Biochemist: The target is a YlbF family regulator from Halobacteria, and the binder is a 65-residue minibinder. The two starting sequences are:

Target: MSESVSEAPAVEASLQAFIETLRDSETYQQFVDASEQLEADEEAQSLLETYQEKQQELQRDEFDSSVMSELQELQTELSNNETIQQHRAAQEELVALLEQTNDVISEQIRREFAQSSGGGCC
Starting binder: SYYNIFYSEVALEILNILIKIYEAYTGKPIDREEAKKIFEKYEDKPGGKDPEEVAKKILKEVLEN

This is the structural model for those sequences.
């Protein structure tokens, strides 16, 4: 039995429409593809893990200039790894698209909240 | 938490959009802190899961609480 019926199906349809549109986008598919390639690339995975370990050393107040030099060399290796850079580029484009989408949606929500004079919810 | 941060950022952005859509249609606020706690349970490497599927699952769990 559907008690508060009118909004649940419309909400689900709107959520599904967004998800399907996102999944069909070239930007999203490029990110998924780049992520799969990154996960399968053992060299890239090892490099990312080493970089993360060195960043943790710096944050634990073990800071010194030799750790900084090692991070700089690792950063150069990251920038030369095609799989890592393809993933970074695809992620940056996707995050930018999602942020833009979020802004557009927030603008529409702001209009509708003002019309309904609903609670000042987010 | 560090390779997964790149994956998690996309899933989190998708989740934020889903939350906004839901709140717009229902007028019911979603507990952002609860969503974040549930999101942290999904910070494992994806193992074949797409970020939008993770975001949908998290939203469902938040709504069931």
């Amino acid at each position: 039995m559907s008690e508060s019926v009118s909004e649940a199906p419309a909400v689900e349809a709107s959520l599904q429409a967004f998800i399907e549109t996102l999944r069909d986008s070239e930007t999203y598919q490029q990110f998924v593809d780049a992520s799969e390639q990154l996960e399968a690339d053992e060299e890239a995975q090892s490099l990312l893990e080493t970089y993360q370990e060195k960043q943790q050393e710096l944050q634990r107040d073990e800071f010194d200039s030799s750790v900084m030099s090692e991070l700089q060399e690792l950063q150069t290796e990251l920038s030369n790894n095609e799989t890592i850079q393809q993933h970074r580029a695809a992620q940056e484009e996707l995050v930018a698209l999602l942020e833009q989408t979020n802004d557009v949606i927030s603008e529409q929500i702001r209009r509708e909240f003002a019309q309904s004079s609903g609670g000042g919810c987010c | 938490s560090y390779y997964n941060i790149f994956y998690s950022e996309v899933a989190l952005e998708i989740l934020n959009i889903l939350i906004k859509i839901y709140e717009a249609y229902t007028g019911k606020p979603i507990d952002r802190e609860e969503a974040k706690k549930i999101f942290e349970k999904y910070e494992d490497k994806p193992g074949g899961k797409d970020p939008e599927e993770v975001a949908k699952k998290i939203l469902k769990e938040v709504l069931e609480n």

Both the structures and the outcomes we discuss are computed, not measured: every effect on binding is a call based on how a structure prediction model scored the interface. The first variant carries one mutation, Ile17Gln, on the binder's first helix. What happens?

Structural biologist: It ranks lower than the starting design, which stays the current lead. Ile17 lies against the target's Phe18, Leu98, Thr101 and Asn102. Gln17 keeps only Phe18 and Asn102, though its side chain gains a hydrogen bond to the backbone of Leu98. The binder's Lys20 also loses its hydrogen bond to the target's Ser106. A likely reason is that a polar side chain suits this largely greasy spot less well, and one new hydrogen bond doesn't make up for it.

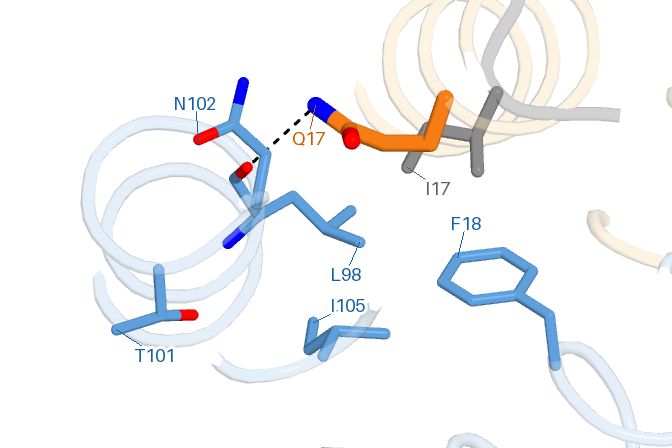
Ile17Gln, with the old side chain in gray, the new one in orange and target residues Phe18, Leu98, Thr101, Asn102 and Ile105 in blue. Each close-up shows one of several predicted models, with close polar atoms joined by dashes; only those that persist from model to model count as bonds in the text.

Biochemist: The next variant combines four mutations: Val10Arg and Leu18Met on the first helix, Lys45Glu in a loop and Glu52Phe on the third helix. How does it fare?

Structural biologist: Predicted affinity falls sharply, and the current lead is unchanged. In that lead, Val10 sits against the target's Phe31 and Leu94, and Leu18 against Leu15, Phe18 and Ile19. Glu52 forms a salt bridge with the target's Arg23 and hydrogen bonds to Tyr28, while Lys45 has no steady contact. The model can't place any of the four new side chains with confidence. Phe52 can't pair with Arg23's positive charge, which may contribute, but the blame can't be divided among the four.

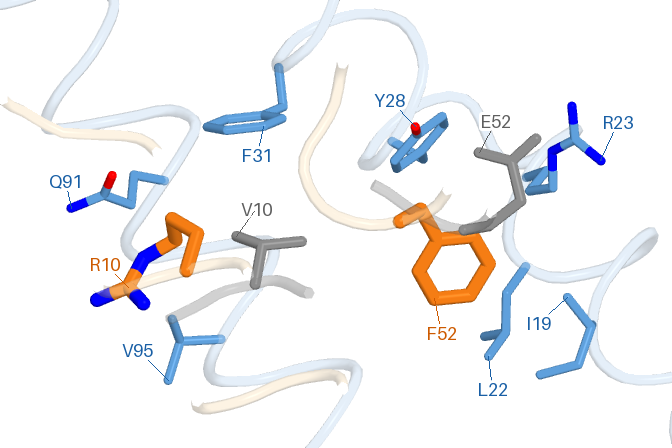
Glu52Phe and Val10Arg, with target residues Ile19, Leu22, Arg23, Tyr28, Phe31, Gln91 and Val95.

Biochemist: Now four mutations on the first helix: Glu9Lys, Tyr22Lys, Glu23Lys and Ala24Met. What is the call?

Structural biologist: The modelled interface deteriorates badly, so the lead holds. Before the change, Glu9 hydrogen bonds to the target's Gln91 and touches Val95, Tyr22 covers Val11, and Ala24 rests on Ile109. Glu23 has no steady partner. Afterwards, none of the four positions is modelled reliably. Swapping an aromatic ring for a charged chain beside Val11 is one plausible cost, though the variant doesn't isolate it.

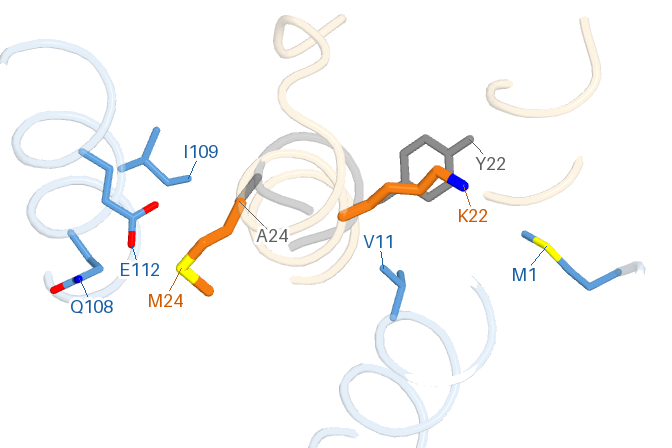
Ala24Met and Tyr22Lys, with target residues Met1, Val11, Gln108, Ile109 and Glu112.

Biochemist: Next come Val10Met and Lys20His together, both on the first helix. Does the pair help or hurt?

Structural biologist: It is a much poorer predicted binder, and the lead stays put. Val10 has its contacts with Phe31 and Leu94 to lose, and Lys20 its hydrogen bonds to the target's Asn102 and Ser106. Neither Met10 nor His20 gets a trustworthy position. Histidine is shorter than lysine and may not reach the same partners, but methionine could equally be at fault.

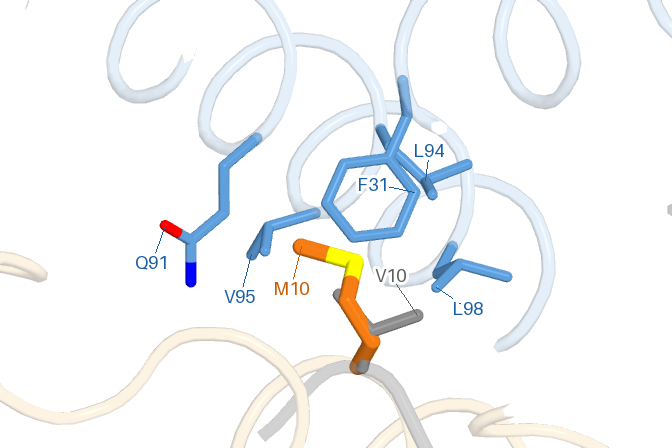
Val10Met, with target residues Phe31, Gln91, Leu94, Val95 and Leu98.

Biochemist: This variant pairs Tyr2Asp, in the loop before the first helix, with Leu18Ser. Where does it land?

Structural biologist: It ranks lower, and isn't carried forward. Tyr2 only grazes the target's Gln52, and Asp2 only grazes Gln55, so little changes there. Leu18 loses far more: Ser18 keeps just a marginal touch on Leu15. The binder's Tyr7 does pick up Phe31. The small, polar serine probably fills the greasy site poorly, although the two mutations weren't separated.

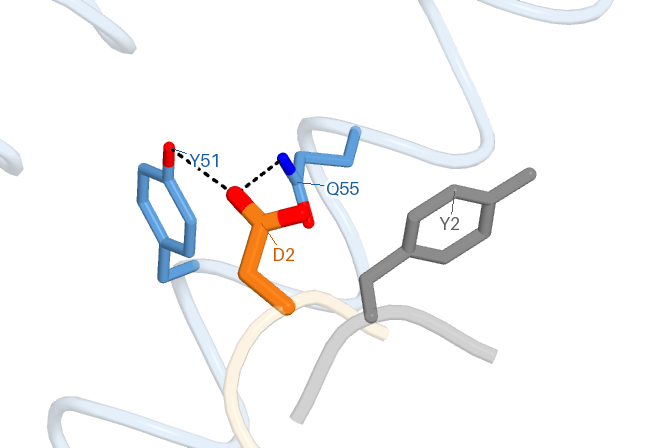
Tyr2Asp, with the old binder laid onto the new pose and target residues Tyr51 and Gln55.

Biochemist: A single mutation now, Thr26Lys, near the end of the first helix. The target's Glu7 is close by. What does the lysine do?

Structural biologist: It is predicted to diminish binding, so Thr26 remains in the lead. The threonine has slight contact with the target's Glu7 and Val11. The lysine keeps only a slight one with Glu7, and no salt bridge appears. On the third helix, the binder's Leu59 also loses its contact with the target's Leu15. Opposite charges nearby don't guarantee a pairing, and here the lost nonpolar contacts may weigh more.

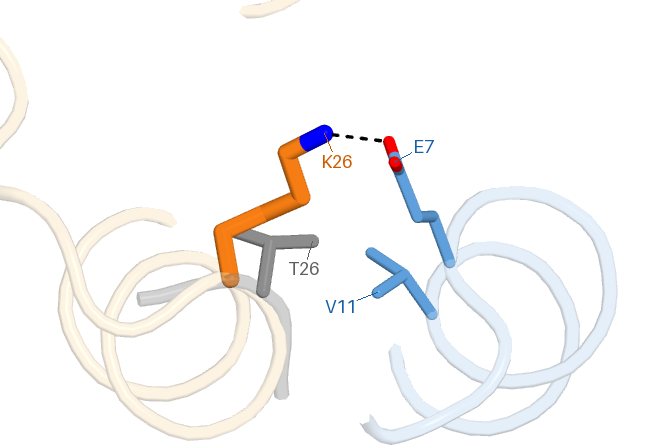
Thr26Lys, with target residues Glu7 and Val11.

Biochemist: Position 18 returns, alone this time: Leu18Ile. The two side chains have the same number of atoms and are equally greasy. Does the swap matter?

Structural biologist: Yes, it makes a poorer predicted binder, and the lead keeps Leu18. Leucine touches the target's Leu15, Phe18 and Ile19, whereas the model gives no dependable placement for isoleucine. Since polarity and size barely change, the likely issue is shape: isoleucine branches closer to the backbone.

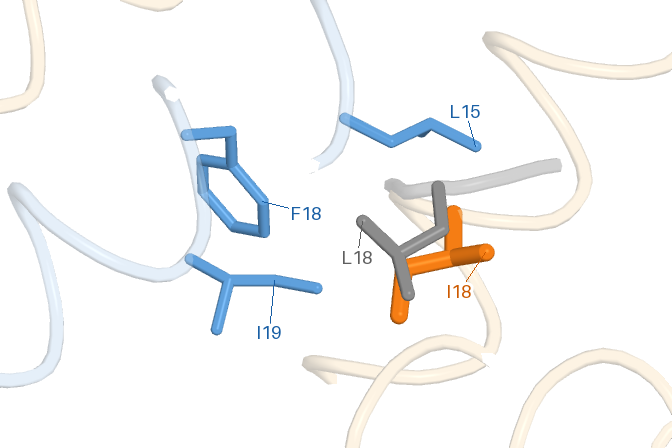
Leu18Ile, with target residues Leu15, Phe18 and Ile19.

Biochemist: Then four at once: Phe6Arg in the loop, with Glu9Thr, Val10Asp and Ile21Phe on the first helix. What is the result?

Structural biologist: Predicted affinity drops heavily, and the lead is untouched. Four working contacts are altered together: Phe6 with His87 and Gln91, Glu9 with Gln91 and Val95, Val10 with Phe31 and Leu94, and Ile21 with Ser14, Leu15, Phe18 and Ile105. None of the replacements is positioned with confidence. A charged aspartate beside Phe31 and Leu94 looks unfavorable, but it is only one of four suspects.

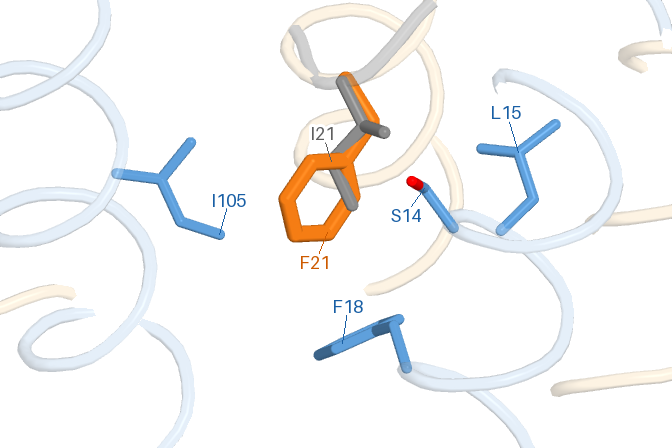
Ile21Phe, with the variant laid onto the earlier design's pose and target residues Ser14, Leu15, Phe18 and Ile105.

Biochemist: Phe6 again, now on its own and to a nonpolar residue: Phe6Leu. Better or worse?

Structural biologist: Neither; it ranks about level, and the lead keeps Phe6. Leu6 still meets the target's His87 but gives up Gln91. Elsewhere, the binder's Tyr7 gains Phe31 and Ser35, while Glu52 loses its packing against Tyr28 and Leu59 its contact with Leu15. These gains and losses may roughly cancel.

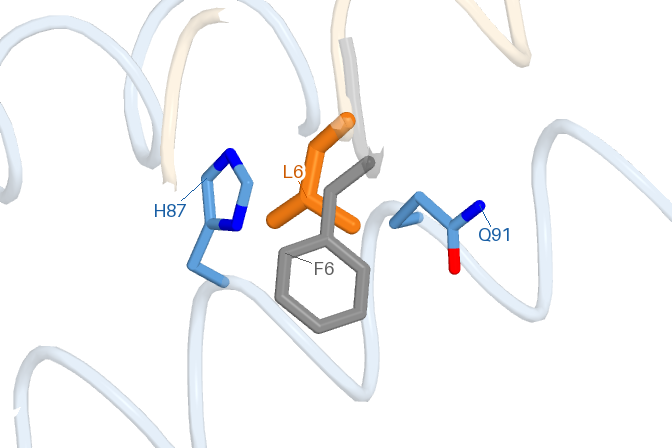
Phe6Leu, with target residues His87 and Gln91.

Biochemist: Glu9Leu is next, a single mutation that removes a charge and a hydrogen bond. What is the effect?

Structural biologist: Predicted binding is essentially unchanged, so the mutation isn't adopted. Glu9 hydrogen bonds to the target's Gln91 and lies against Val95; Leu9 just brushes Gln91. Losing that much for so little effect suggests that the hydrogen bond contributes only modestly to the prediction.

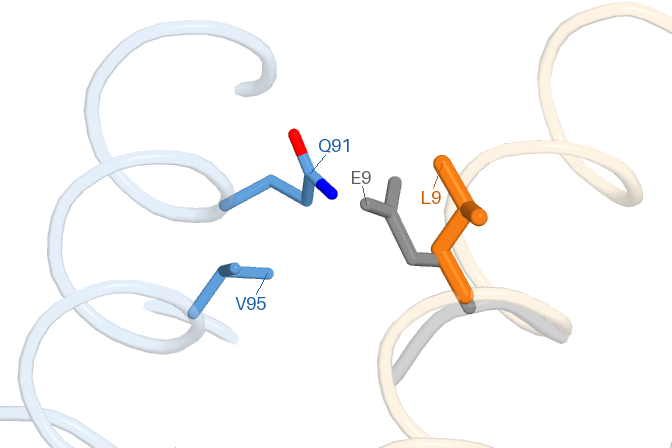
Glu9Leu, with target residues Gln91 and Val95.

Biochemist: Glu23Thr also stands alone. Glu23 has no steady target contact, so what does threonine bring?

Structural biologist: No real change in rank, and the lead stays as it is. Thr23 gains a contact with Cys122, close to the target's C-terminal end, while the binder's Leu59 loses Leu15. One contact gained and one lost fits a flat result.

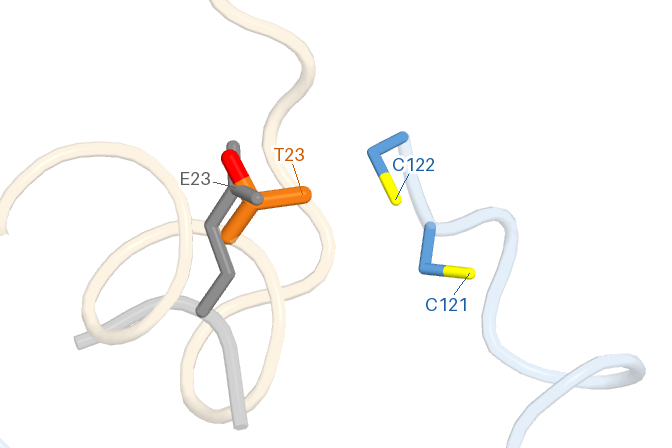
Glu23Thr, with target residues Cys121 and Cys122.

Biochemist: Another variant at position 18 joins Leu18Val to Gly47Asn, which is in a loop. How does it score?

Structural biologist: Far lower, and the lead is retained. Leu18 again stands to lose Leu15, Phe18 and Ile19, while Gly47 has no steady target contact. Neither new residue is confidently placed. Valine is smaller than leucine and may leave the site underfilled, but asparagine in place of a flexible glycine could also do harm.

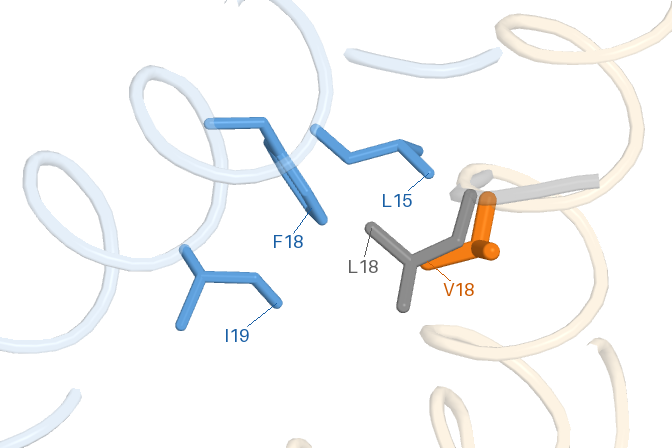
Leu18Val, with target residues Leu15, Phe18 and Ile19.

Biochemist: Ala24Val, by itself, adds some bulk on the first helix. Does the target accommodate it?

Structural biologist: It seems to, but without benefit: the variant ranks about equal and isn't carried forward. Val24 rests on the target's Ile109 just as Ala24 does. Meanwhile the binder's Ile21 loses its contact with Ile105, so the extra bulk may bring no net gain.

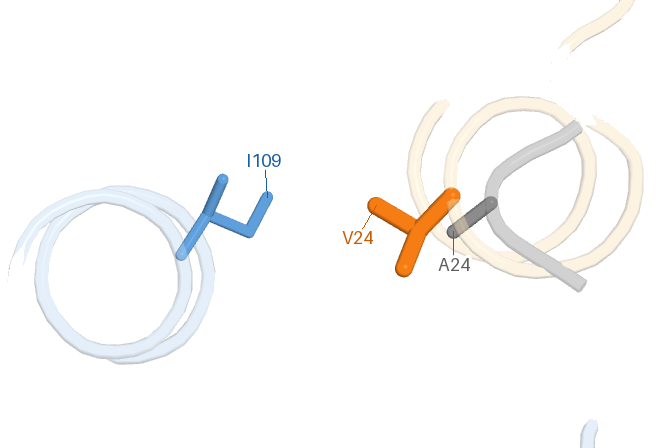
Ala24Val, with target residue Ile109.

Biochemist: Glu64Asn lies near the end of the third helix, away from the target. Does it register at all?

Structural biologist: It does: the modelled interface improves, and this variant becomes the current lead. Neither Glu64 nor Asn64 has a steady target contact, and no other contact changes. The contacts therefore don't explain the gain.

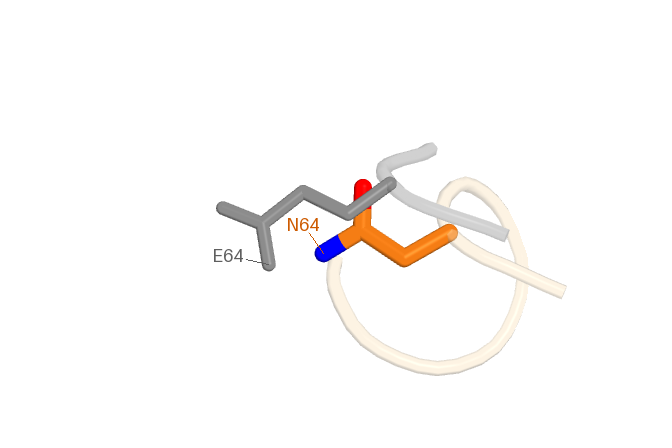
Glu64Asn, with no target residue close enough to be drawn.

Biochemist: On top of Asn64 come four mutations: Tyr2Asn and Asp50Gly in loops, Glu13Leu on the first helix and Leu63Ile on the third. What now?

Structural biologist: The combination is predicted to boost binding, and it takes over as the lead. The clearest change is at position 13. Glu13 touches the target's Leu98 but sits near Glu99, which carries the same charge; Leu13 touches Val95, Leu98 and Glu99. Positions 2 and 63 have no steady contact before or after, and position 50 only skims Tyr28 throughout. The binder's Lys56 also gains a salt bridge with the target's Glu12. Relief of the charge clash is a reasonable inference, but the four mutations weren't tested apart.

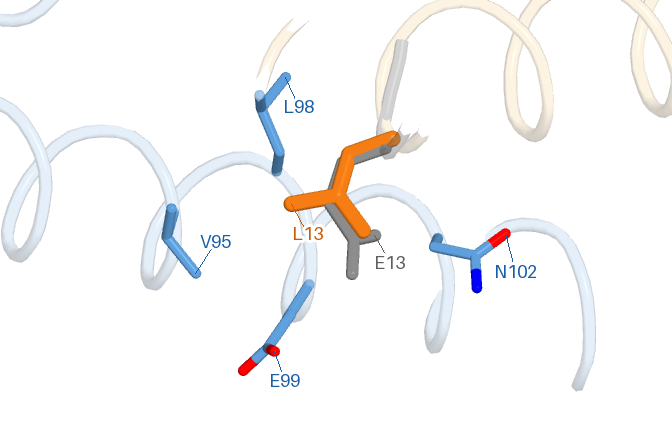
Glu13Leu, with target residues Val95, Leu98, Glu99 and Asn102.

Biochemist: Against that lead, Ile14Met and Leu18Ile are made together on the first helix. Both stay nonpolar. Is that enough?

Structural biologist: No, the variant ranks far lower, and the lead stands. Ile14 sits on the target's Leu22 and Leu98, and Leu18 on its usual trio of Leu15, Phe18 and Ile19. Confidence in both replacements is lost. Leu18Ile alone was already unfavorable, so it may contribute here; the share due to Met14 is unknown.

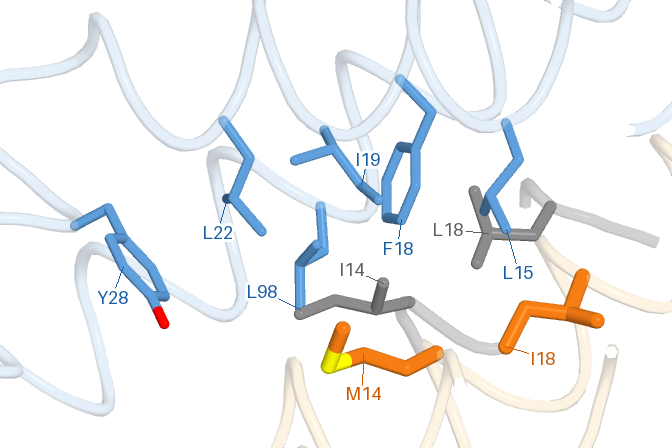
Ile14Met and Leu18Ile, with target residues Leu15, Phe18, Ile19, Leu22, Tyr28 and Leu98.

Biochemist: Val10Pro and Tyr25Thr come as a pair. One puts a proline in the first helix, and the other trims an aromatic ring. What is the verdict?

Structural biologist: It is a better predicted binder, and the new lead. Pro10 keeps Phe31 and Leu94 and adds Gln91. Thr25 retains only Val11, where Tyr25 also reached Ala10 and Ser14, with a hydrogen bond to Ser14. There are other costs: Glu9 loses its hydrogen bond to Gln91 and now sits near the like-charged Glu99, and Lys60 loses a salt bridge with Glu12. Proline is nonpolar like valine, which may be why it suits this spot, but the contacts don't clearly account for the overall gain.

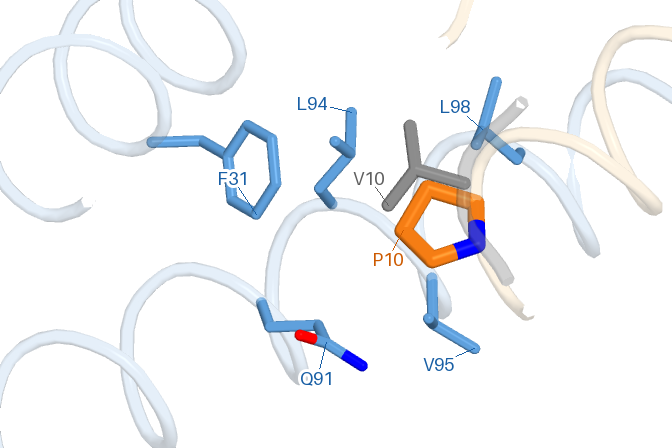
Val10Pro, with target residues Phe31, Gln91, Leu94, Val95 and Leu98.

Biochemist: So which design finishes on top, and how far has it come?

Structural biologist: That last variant does, and it ranks far above the starting design. Whether it really binds is unknown.

Final binder: SNYNIFYSEPALLILNILIKIYEATTGKPIDREEAKKIFEKYEDKPGGKGPEEVAKKILKEVINN

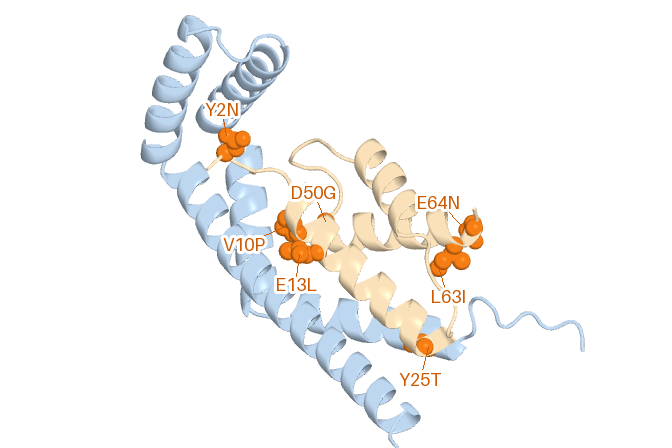
The whole final complex, with the target in pale blue, the binder in pale orange and the side chains that differ from the start as orange spheres.

Biochemist: What, then, does this target want from a binder?

Structural biologist: The predictions favor a greasy face on the first helix. Leu18 is the most clearly supported position: isoleucine alone ranks lower, and every variant with methionine, serine or valine there falls too, though always alongside other mutations. Ile17 should stay nonpolar, since glutamine costs predicted affinity. Ile14 and Ile21 also fill nonpolar sites, but their replacements were tested only in combinations.

Position 10, facing Phe31 and Leu94, appears to accept proline, while arginine, aspartate and methionine appear only in variants that fall sharply. Near Glu99, leucine at position 13 looks preferable to glutamate, with the doubt that three other mutations came with it.

Polar and charged groups belong where they have partners. In the final model, Lys20 hydrogen bonds to Asn102 and Ser106, Glu52 and Glu53 pair with Arg23, and Lys56 pairs with Glu12. These are worth keeping, though none has been tested alone.

Some positions are forgiving: Phe6Leu, Glu9Leu, Glu23Thr and Ala24Val each change little. The things to avoid are polar side chains in the greasy face, negative charge crowding Glu99, and a lysine at position 26 in the hope of pairing with Glu7. Glu64Asn adds a caution: a mutation can shift the prediction without touching the target, so contacts alone don't tell the whole story.